Q: The target is Cro-like protein, with this sequence: MNVAICDIIDHMSTLRDYIKSQPRKSRKEWADCFGISRPYLYGLMEGTRHPSLDVALRIADITEGAVPVMAWPNLAAVIRAATPTRQPRQPKRKAGVA

The starting minibinder is: MSVREILEKYLEAVERGDAEEAEEMIEMFVMFVLGDYLRGRLSREEAIELAERMLEGFKRYRKNFEGSEEDAERIDAFIKFLEEMIRWFKSQ

This is the structural model for those sequences.
Amino acid sequence: MNVAICDIIDHMSTLRDYIKSQPRKSRKEWADCFGISRPYLYGLMEGTRHPSLDVALRIADITEGAVPVMAWPNLAAVIRAATPTRQPRQPKRKAGVA
Amino acid sequence: MSVREILEKYLEAVERGDAEEAEEMIEMFVMFVLGDYLRGRLSREEAIELAERMLEGFKRYRKNFEGSEEDAERIDAFIKFLEEMIRWFKSQ
């Protein structure tokens, strides 16, 4: 997109990469930090599970923006689907939405 | 560019019918309202104000929307996203 979006994307981390970059903690300690179960944390780190917005916002808050809401494919899709020209359709009538 | 400037460019793009620009501004808006807030560049109160303006615009669009049910559901999902994000800001 434009330069500002590229700057944000360039500084984003996956949850797994963020955790690896931090002082060592057990997976239990990380799960407790985010207020989620260990199996859920493993699913988020492996990409087999996706967070609700509430969980994603909590992670973004705790990580001080390093793992933003847009880092999660399910939530990025909601944002991008609100803008019909990102889908192969005839979107001109929908321009007023955006 | 500040979040307020992004919102103003979105509103201008909507008025002139520039769909591509408006859609870029929506994506930038979400990324920067959260990012600038979390990095201390945007106050909680300003984040709420700007997100509520975006939400109001989307609710007006939804009210007049004439497209497919599938597209209407996508618009509704984003409205819900904005409402949840605003509730989160208010709880901070």

A: All the structures and changes in binding discussed here are computed predictions, not measurements.

Q: The first round is Y61I. The binder's Tyr61, in helix 3, rests against target Gly96 and Val97. What happens?

A: Predicted binding is sharply reduced. The variant cannot be placed reliably on the target, so its contacts are unknown. Isoleucine may be a poor match for the space a flat tyrosine ring fills.

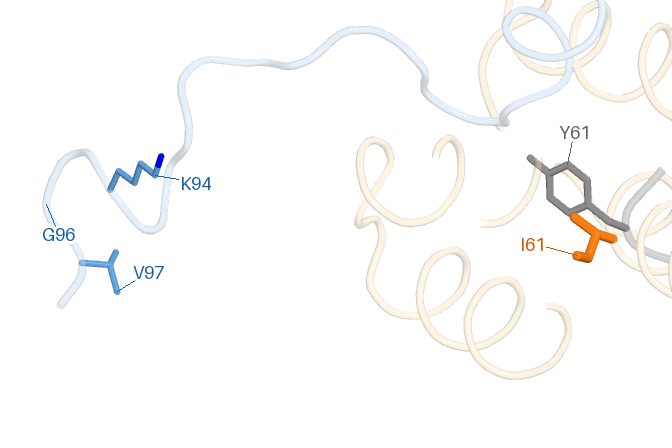
Y61I near target Gly96 and Val97, with the old side chain gray, the new one orange and target residues blue. Dashes in these pictures mark polar contacts in a single prediction; the text goes by what most predictions agree on, which may be fewer bonds.

Q: What about E27D? In binder helix 2, Glu27 lies against target Met70 and forms a salt bridge with Arg80.

A: This is expected to reduce affinity greatly, and no dependable complex emerges. Aspartate keeps the charge but is one carbon shorter, which suggests that reach matters here.

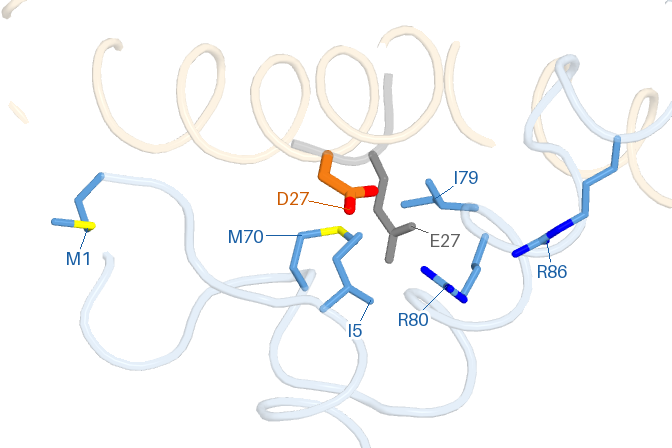
E27D with target Met70, Ile79 and Arg80.

Q: E84M changes a helix 4 glutamate that only grazes target Leu53. How does it fare?

A: The predicted effect is strongly negative. The binder's placement becomes uncertain, and such a faint original contact does not explain the loss.

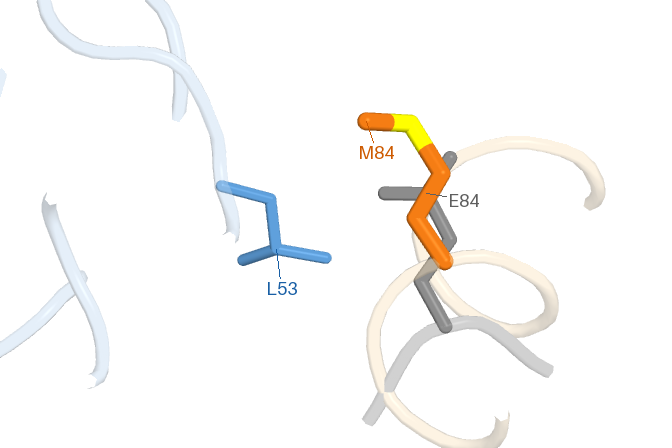
E84M beside target Leu53.

Q: And E23T, where the binder's Glu23, in helix 2, leans on target Thr83 and Thr85?

A: Predicted binding is improved, and this becomes the working design. Thr23 just brushes target Arg80 and Thr83. Elsewhere, binder Phe81 gains target Leu75, while binder Met31 loses target Ile5. A neutral polar group may sit against this target loop more easily than a charged one.

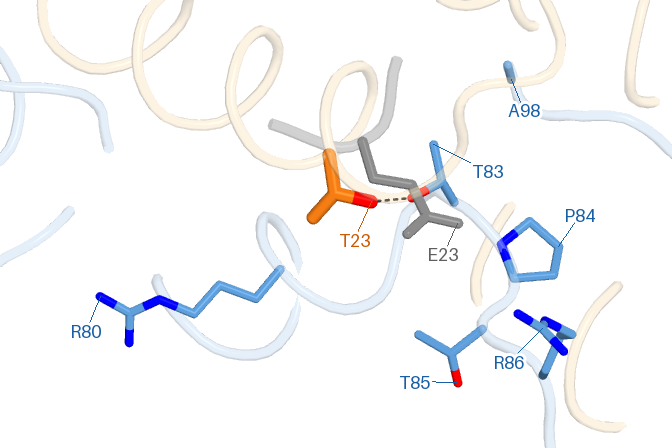
E23T with target Arg80, Thr83 and Thr85.

Q: Next is L38F+F81V+Q92I. Binder Leu38, in helix 2, meets target Ala60 and Asp61. Binder Phe81, in helix 4, sits among target Leu53, Val69, Leu75, Val78 and Ile79, and the terminal Gln92 skims target Asp61.

A: The variant is predicted to bind far more weakly, with no clear docking arrangement. Valine probably underfills the hydrophobic patch that Phe81 covers, though the other substitutions may contribute.

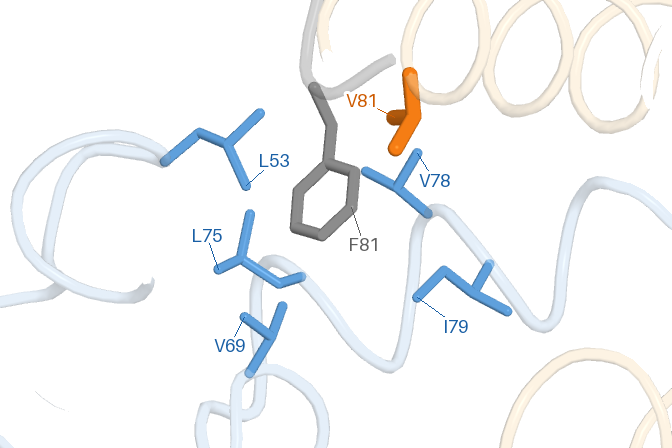
F81V among target Leu53, Val69, Leu75, Val78 and Ile79.

Q: What does L38I do alone, at that same contact with target Ala60 and Asp61?

A: It is expected to enhance affinity, and joins E23T in the working design. Ile38 keeps both contacts and adds target Glu64. Isoleucine is the same size as leucine but branches nearer the backbone, a shape that may better fit the end of this target helix.

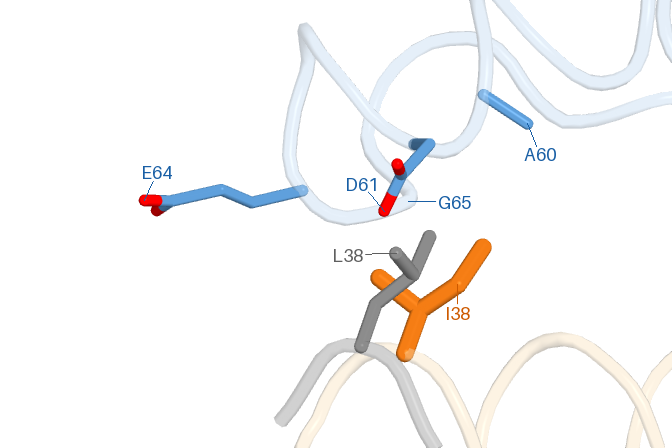
L38I with target Ala60, Asp61 and Glu64.

Q: E66L replaces a binder loop glutamate in glancing contact with target Arg93. What follows?

A: Predicted binding is essentially unchanged, so Glu66 stays. The leucine finds no lasting partner, suggesting that this position contributes little to the interface.

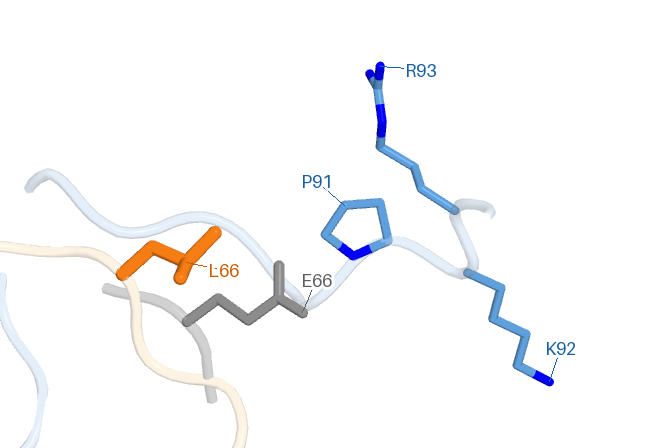
E66L near target Pro91, Lys92 and Arg93.

Q: How about M1V+Y10Q+E27L? Binder Met1 lightly touches target Asn2, and Tyr10, in helix 1, has no consistent contact. Binder Glu27 now lies against target Met70, Ile79 and Arg80, keeping its salt bridge.

A: These are predicted to weaken binding severely, leaving the complex poorly defined. Leucine can neither pair with Arg80 nor offer a broad surface in exchange, a plausible cause that this round does not isolate.

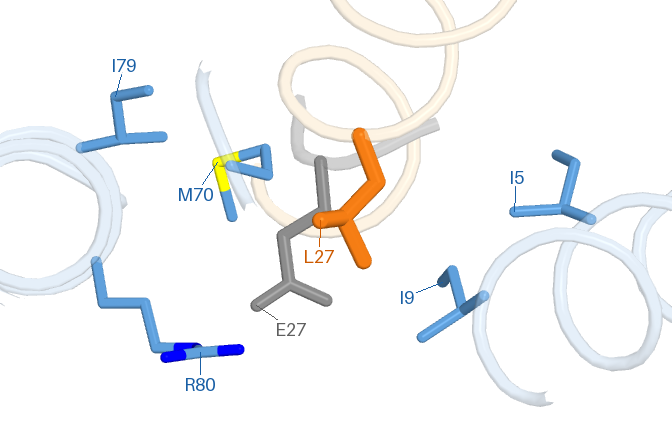
E27L with target Met70, Ile79 and Arg80.

Q: In Y61W+D71V+F78Y, binder Tyr61 and Asp71 currently touch target Pro84, and Asp71 forms a salt bridge with target Arg86. Binder Phe78, in helix 4 like Asp71, covers target Val78, Ile79 and Ala82. What is the result?

A: A large loss of affinity is predicted, without a trustworthy bound structure. A bulkier ring, a lost charge pair or a hydroxyl pushed into a nonpolar patch could each be responsible.

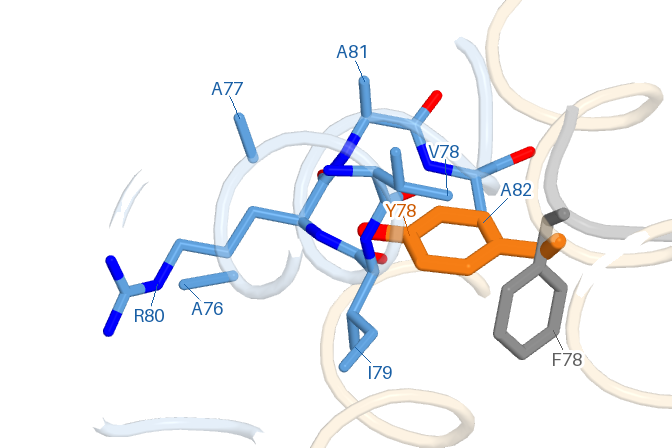
F78Y overlaid on the earlier design's pose, near target Val78, Ile79 and Ala82.

Q: Then comes L11D+E27L+I75V. Binder Leu11, in helix 1, has no stable target contact, Glu27 meets target Met70, Ile79 and Arg80, and Ile75, in binder helix 4, touches target Pro84.

A: The predicted effect is heavily negative, and the new contacts cannot be assigned. E27L is again a suspect, but a charge replacing Leu11 might also destabilize the binder's own fold.

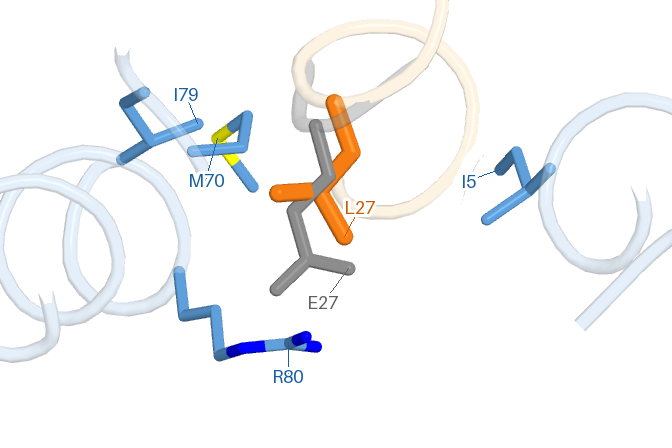
E27L near target Ile5, Met70, Ile79 and Arg80.

Q: What of E27D+F58W+F81I? Besides Glu27 and its salt bridge, this alters binder Phe58, in helix 3 against target Ala82, and binder Phe81, against target Leu53, Val69, Val78 and Ile79.

A: Much weaker binding is predicted, with no settled orientation on the target. E27D was damaging alone in the starting design and may suffice here, so little can be concluded about the other two.

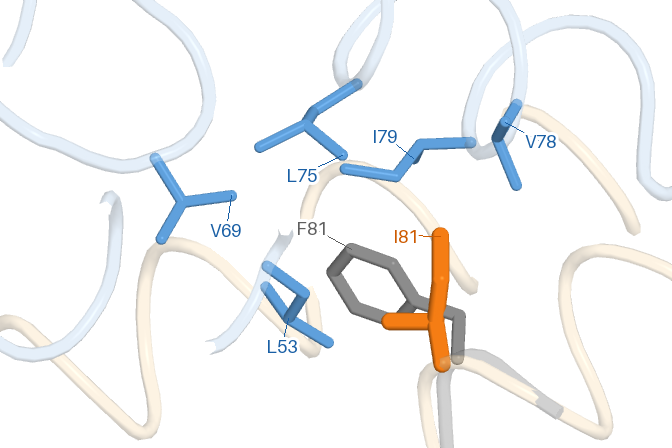
F81I overlaid on the earlier design's pose, among target Leu53, Val69, Val78 and Ile79.

Q: Q92R changes the binder's terminal glutamine, which just reaches target Asp61. What does that do?

A: Predicted affinity stays about level, and the substitution is not kept. Arg92 forms a salt bridge with Asp61, and the binder shifts on the target. A charge pair at a chain end may gain too little to offset lost hydration and mobility.

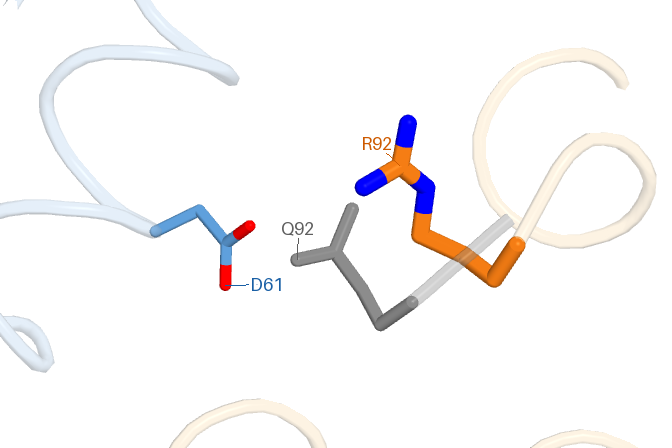
Q92R beside target Asp61.

Q: And A22K+R60P+R74P? Binder Ala22, in helix 2, grazes target Thr83, while Arg60, in helix 3, has no regular partner. Binder Arg74, in helix 4, rests on target Ala81, near the like charge of target Arg86.

A: The predicted effect is roughly neutral, so the working design stands. Pro74 keeps the Ala81 contact, and Pro60 has no steady one. Target Thr83 gains packing from binder Lys22 and Tyr61 and a hydrogen bond from Thr23, but binder Thr23 and Asp71 lose their packing on target Arg80 and Pro84, respectively. Prolines usually strain helices, so gains and costs may cancel.

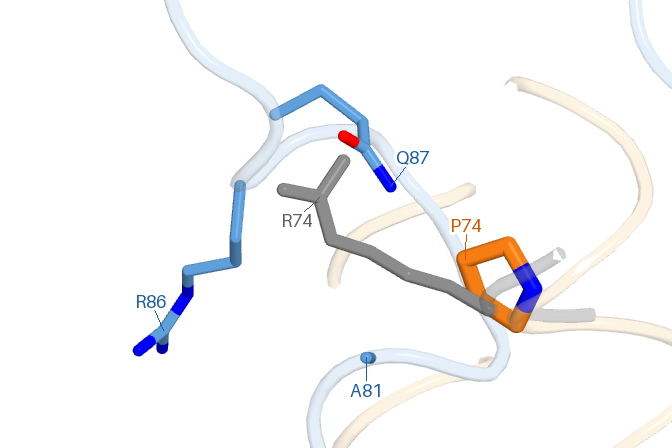
R74P with target Ala81 and Arg86.

Q: F65H+D71W+R74I alters the binder's loop residue Phe65, which touches target Pro84, along with Asp71, on target Pro84 and Arg86, and Arg74, on target Ala81. How does it compare?

A: It is expected to reduce affinity substantially, and no reliable arrangement is found. Trading Asp71's salt bridge for a bulky ring may disrupt packing against the target loop, though the three effects cannot be separated.

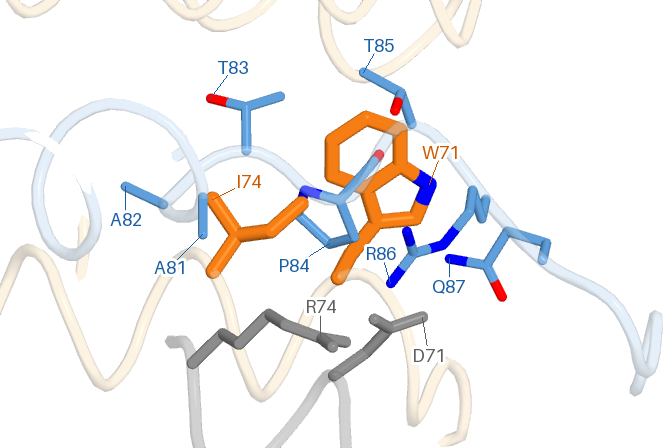
D71W+R74I overlaid on the earlier design's pose, near target Ala81, Pro84 and Arg86.

Q: What about L11F+I38Y+N64Y? Binder Leu11 has no persistent contact, Ile38 meets target Ala60, Asp61 and Glu64, and Asn64, in binder helix 3, brushes target Arg93.

A: Predicted binding is greatly reduced. Tyr38 keeps those neighbors and adds target Gly65, while Phe11 and Tyr64 make no steady contact. The binder shifts, gaining contacts elsewhere but losing those of its Tyr61 with target Pro84 and its Phe78 with target Val78. The large ring at 38 may force a poorer fit, although Phe11 could also disturb the helix bundle.

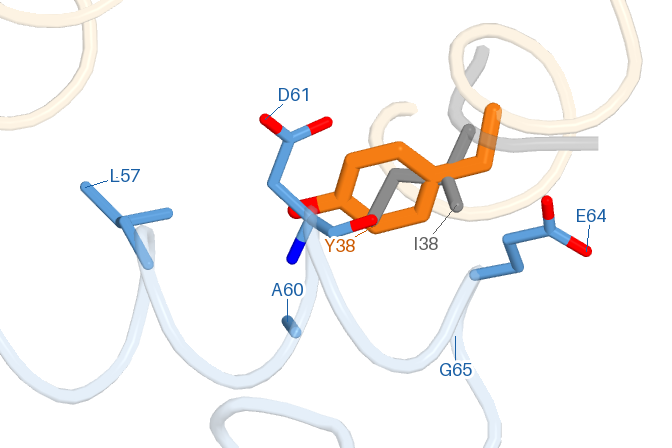
I38Y with target Ala60, Asp61, Glu64 and Gly65.

Q: In T23Q+E27W+F58H, binder Thr23 starts against target Arg80, Glu27 against target Met70, Ile79 and Arg80 with its salt bridge, and Phe58 against target Ala82. What happens?

A: The combination is predicted to strengthen binding and becomes the working design. The binder repositions, and Gln23 hydrogen bonds to the backbone of target Ile79, Ala82 and Thr83, with further bonding to Thr83 and packing on Arg80. Trp27 spreads across target Met70, Ala76, Ile79 and Arg80. His58 stays against target Ala82 and hydrogen bonds to its backbone. Binder Ala19 and Ala22 also engage target Thr83, and binder Val30 gains target Met70, while binder Phe65 leaves target Pro84.

The polar side chains probably satisfy exposed backbone where the target helix ends, and tryptophan's broad ring may compensate for the lost salt bridge. No single substitution can be given the credit.

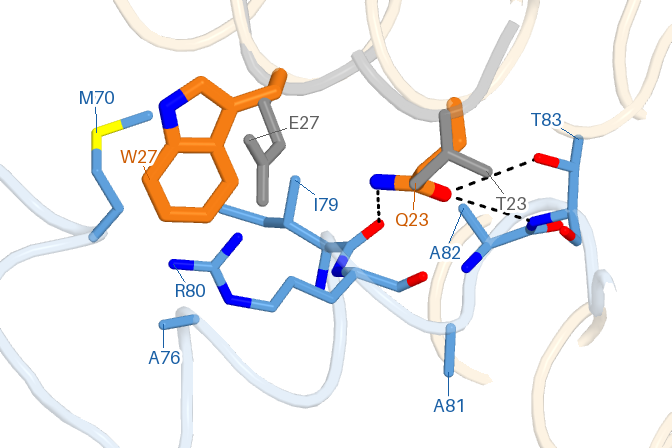
T23Q+E27W with target Met70, Ala76, Ile79, Arg80, Ala82 and Thr83.

Q: D71E lengthens binder Asp71, which now simply rests on target Pro84. What is the effect?

A: Predicted binding is about the same, and Asp71 is retained. Glu71 still touches Pro84, and binder Phe65 regains that contact too. Either acidic side chain seems to fit.

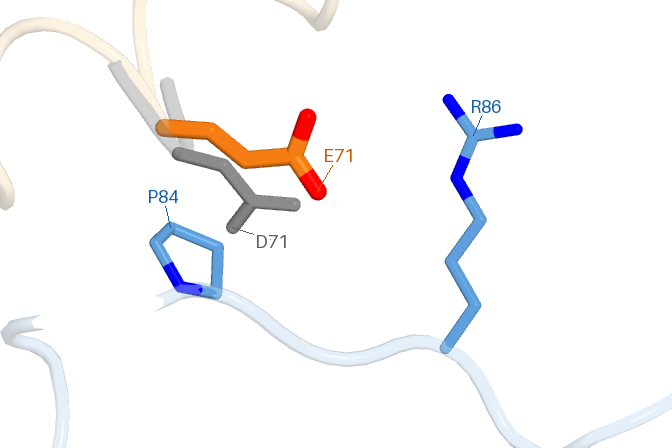
D71E near target Pro84 and Arg86.

Q: How does E84I fare, with binder Glu84 now lying against target Leu53?

A: Little change in affinity is expected, so it is not carried forward. Ile84 maintains the Leu53 contact. The charge appears dispensable in this design, which leaves the earlier methionine result unexplained.

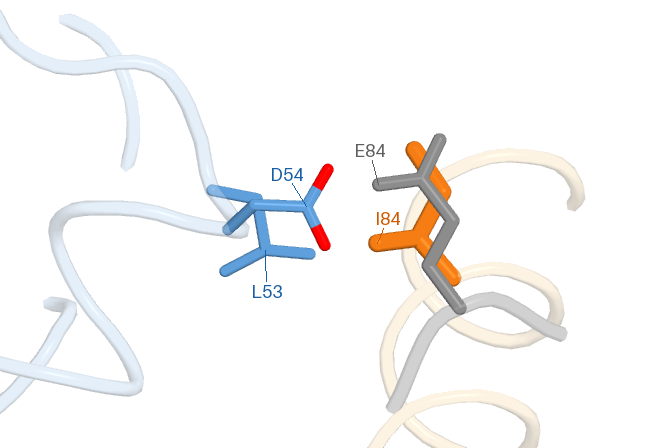
E84I with target Leu53 and Asp54.

Q: And R74K, where binder Arg74 leans on target Ala81?

A: The predicted effect is negligible, and Arg74 stays. Lys74 touches Ala81 as well, suggesting that the contact does not need arginine's particular head group.

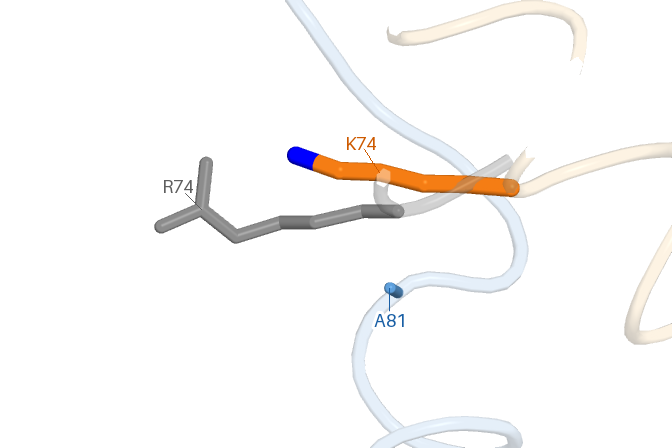
R74K beside target Ala81.

Q: Which design ranks highest overall?

A: The one carrying E23Q+E27W+L38I+F58H relative to the start. It is predicted to bind far more tightly than the starting design, with a confidently modelled interface. Its sequence is: MSVREILEKYLEAVERGDAEEAQEMIWMFVMFVLGDYIRGRLSREEAIELAERMLEGHKRYRKNFEGSEEDAERIDAFIKFLEEMIRWFKSQ

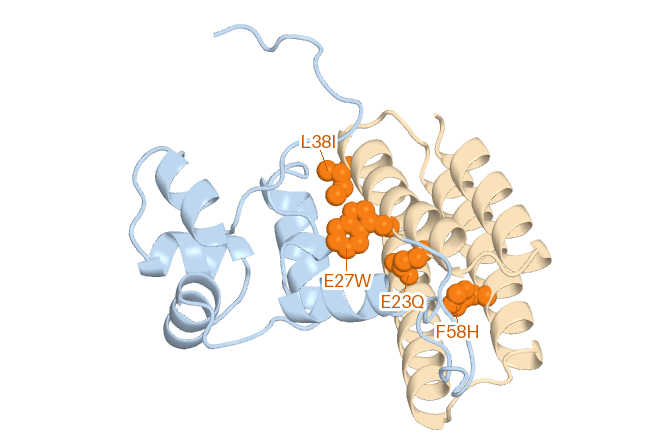
The whole final complex, with the target pale blue, the binder pale orange and side chains that differ from the start as orange spheres.

Q: What does this target want from a binder?

A: The predictions favor a hydrophobic center with hydrogen bonds at its edge. Binder Val30, Met31, Leu34, Phe78, Phe81 and Trp88 cover a surface that includes target Leu53, Leu57, Val69, Met70, Val78 and Ile79. At binder position 38, isoleucine is preferred against target Ala60, Asp61 and Glu64. Three further choices are favored as a set: a broad aromatic at 27, and glutamine at 23 and histidine at 58 to bond with the target backbone around Ala82. Nearby, binder Tyr61, Asp71 and Ile75 hold target Pro84.

The predictions argue against aspartate at binder position 27, isoleucine at 61 and methionine at 84, each unfavorable alone. Leucine at 27, aromatic rings at 38, hydrophobic residues at 71 and smaller side chains at 81 also look risky, though they appear only in combinations. Substitutions at the peripheral positions 66 and 92 bring no predicted gain, even when one adds a salt bridge.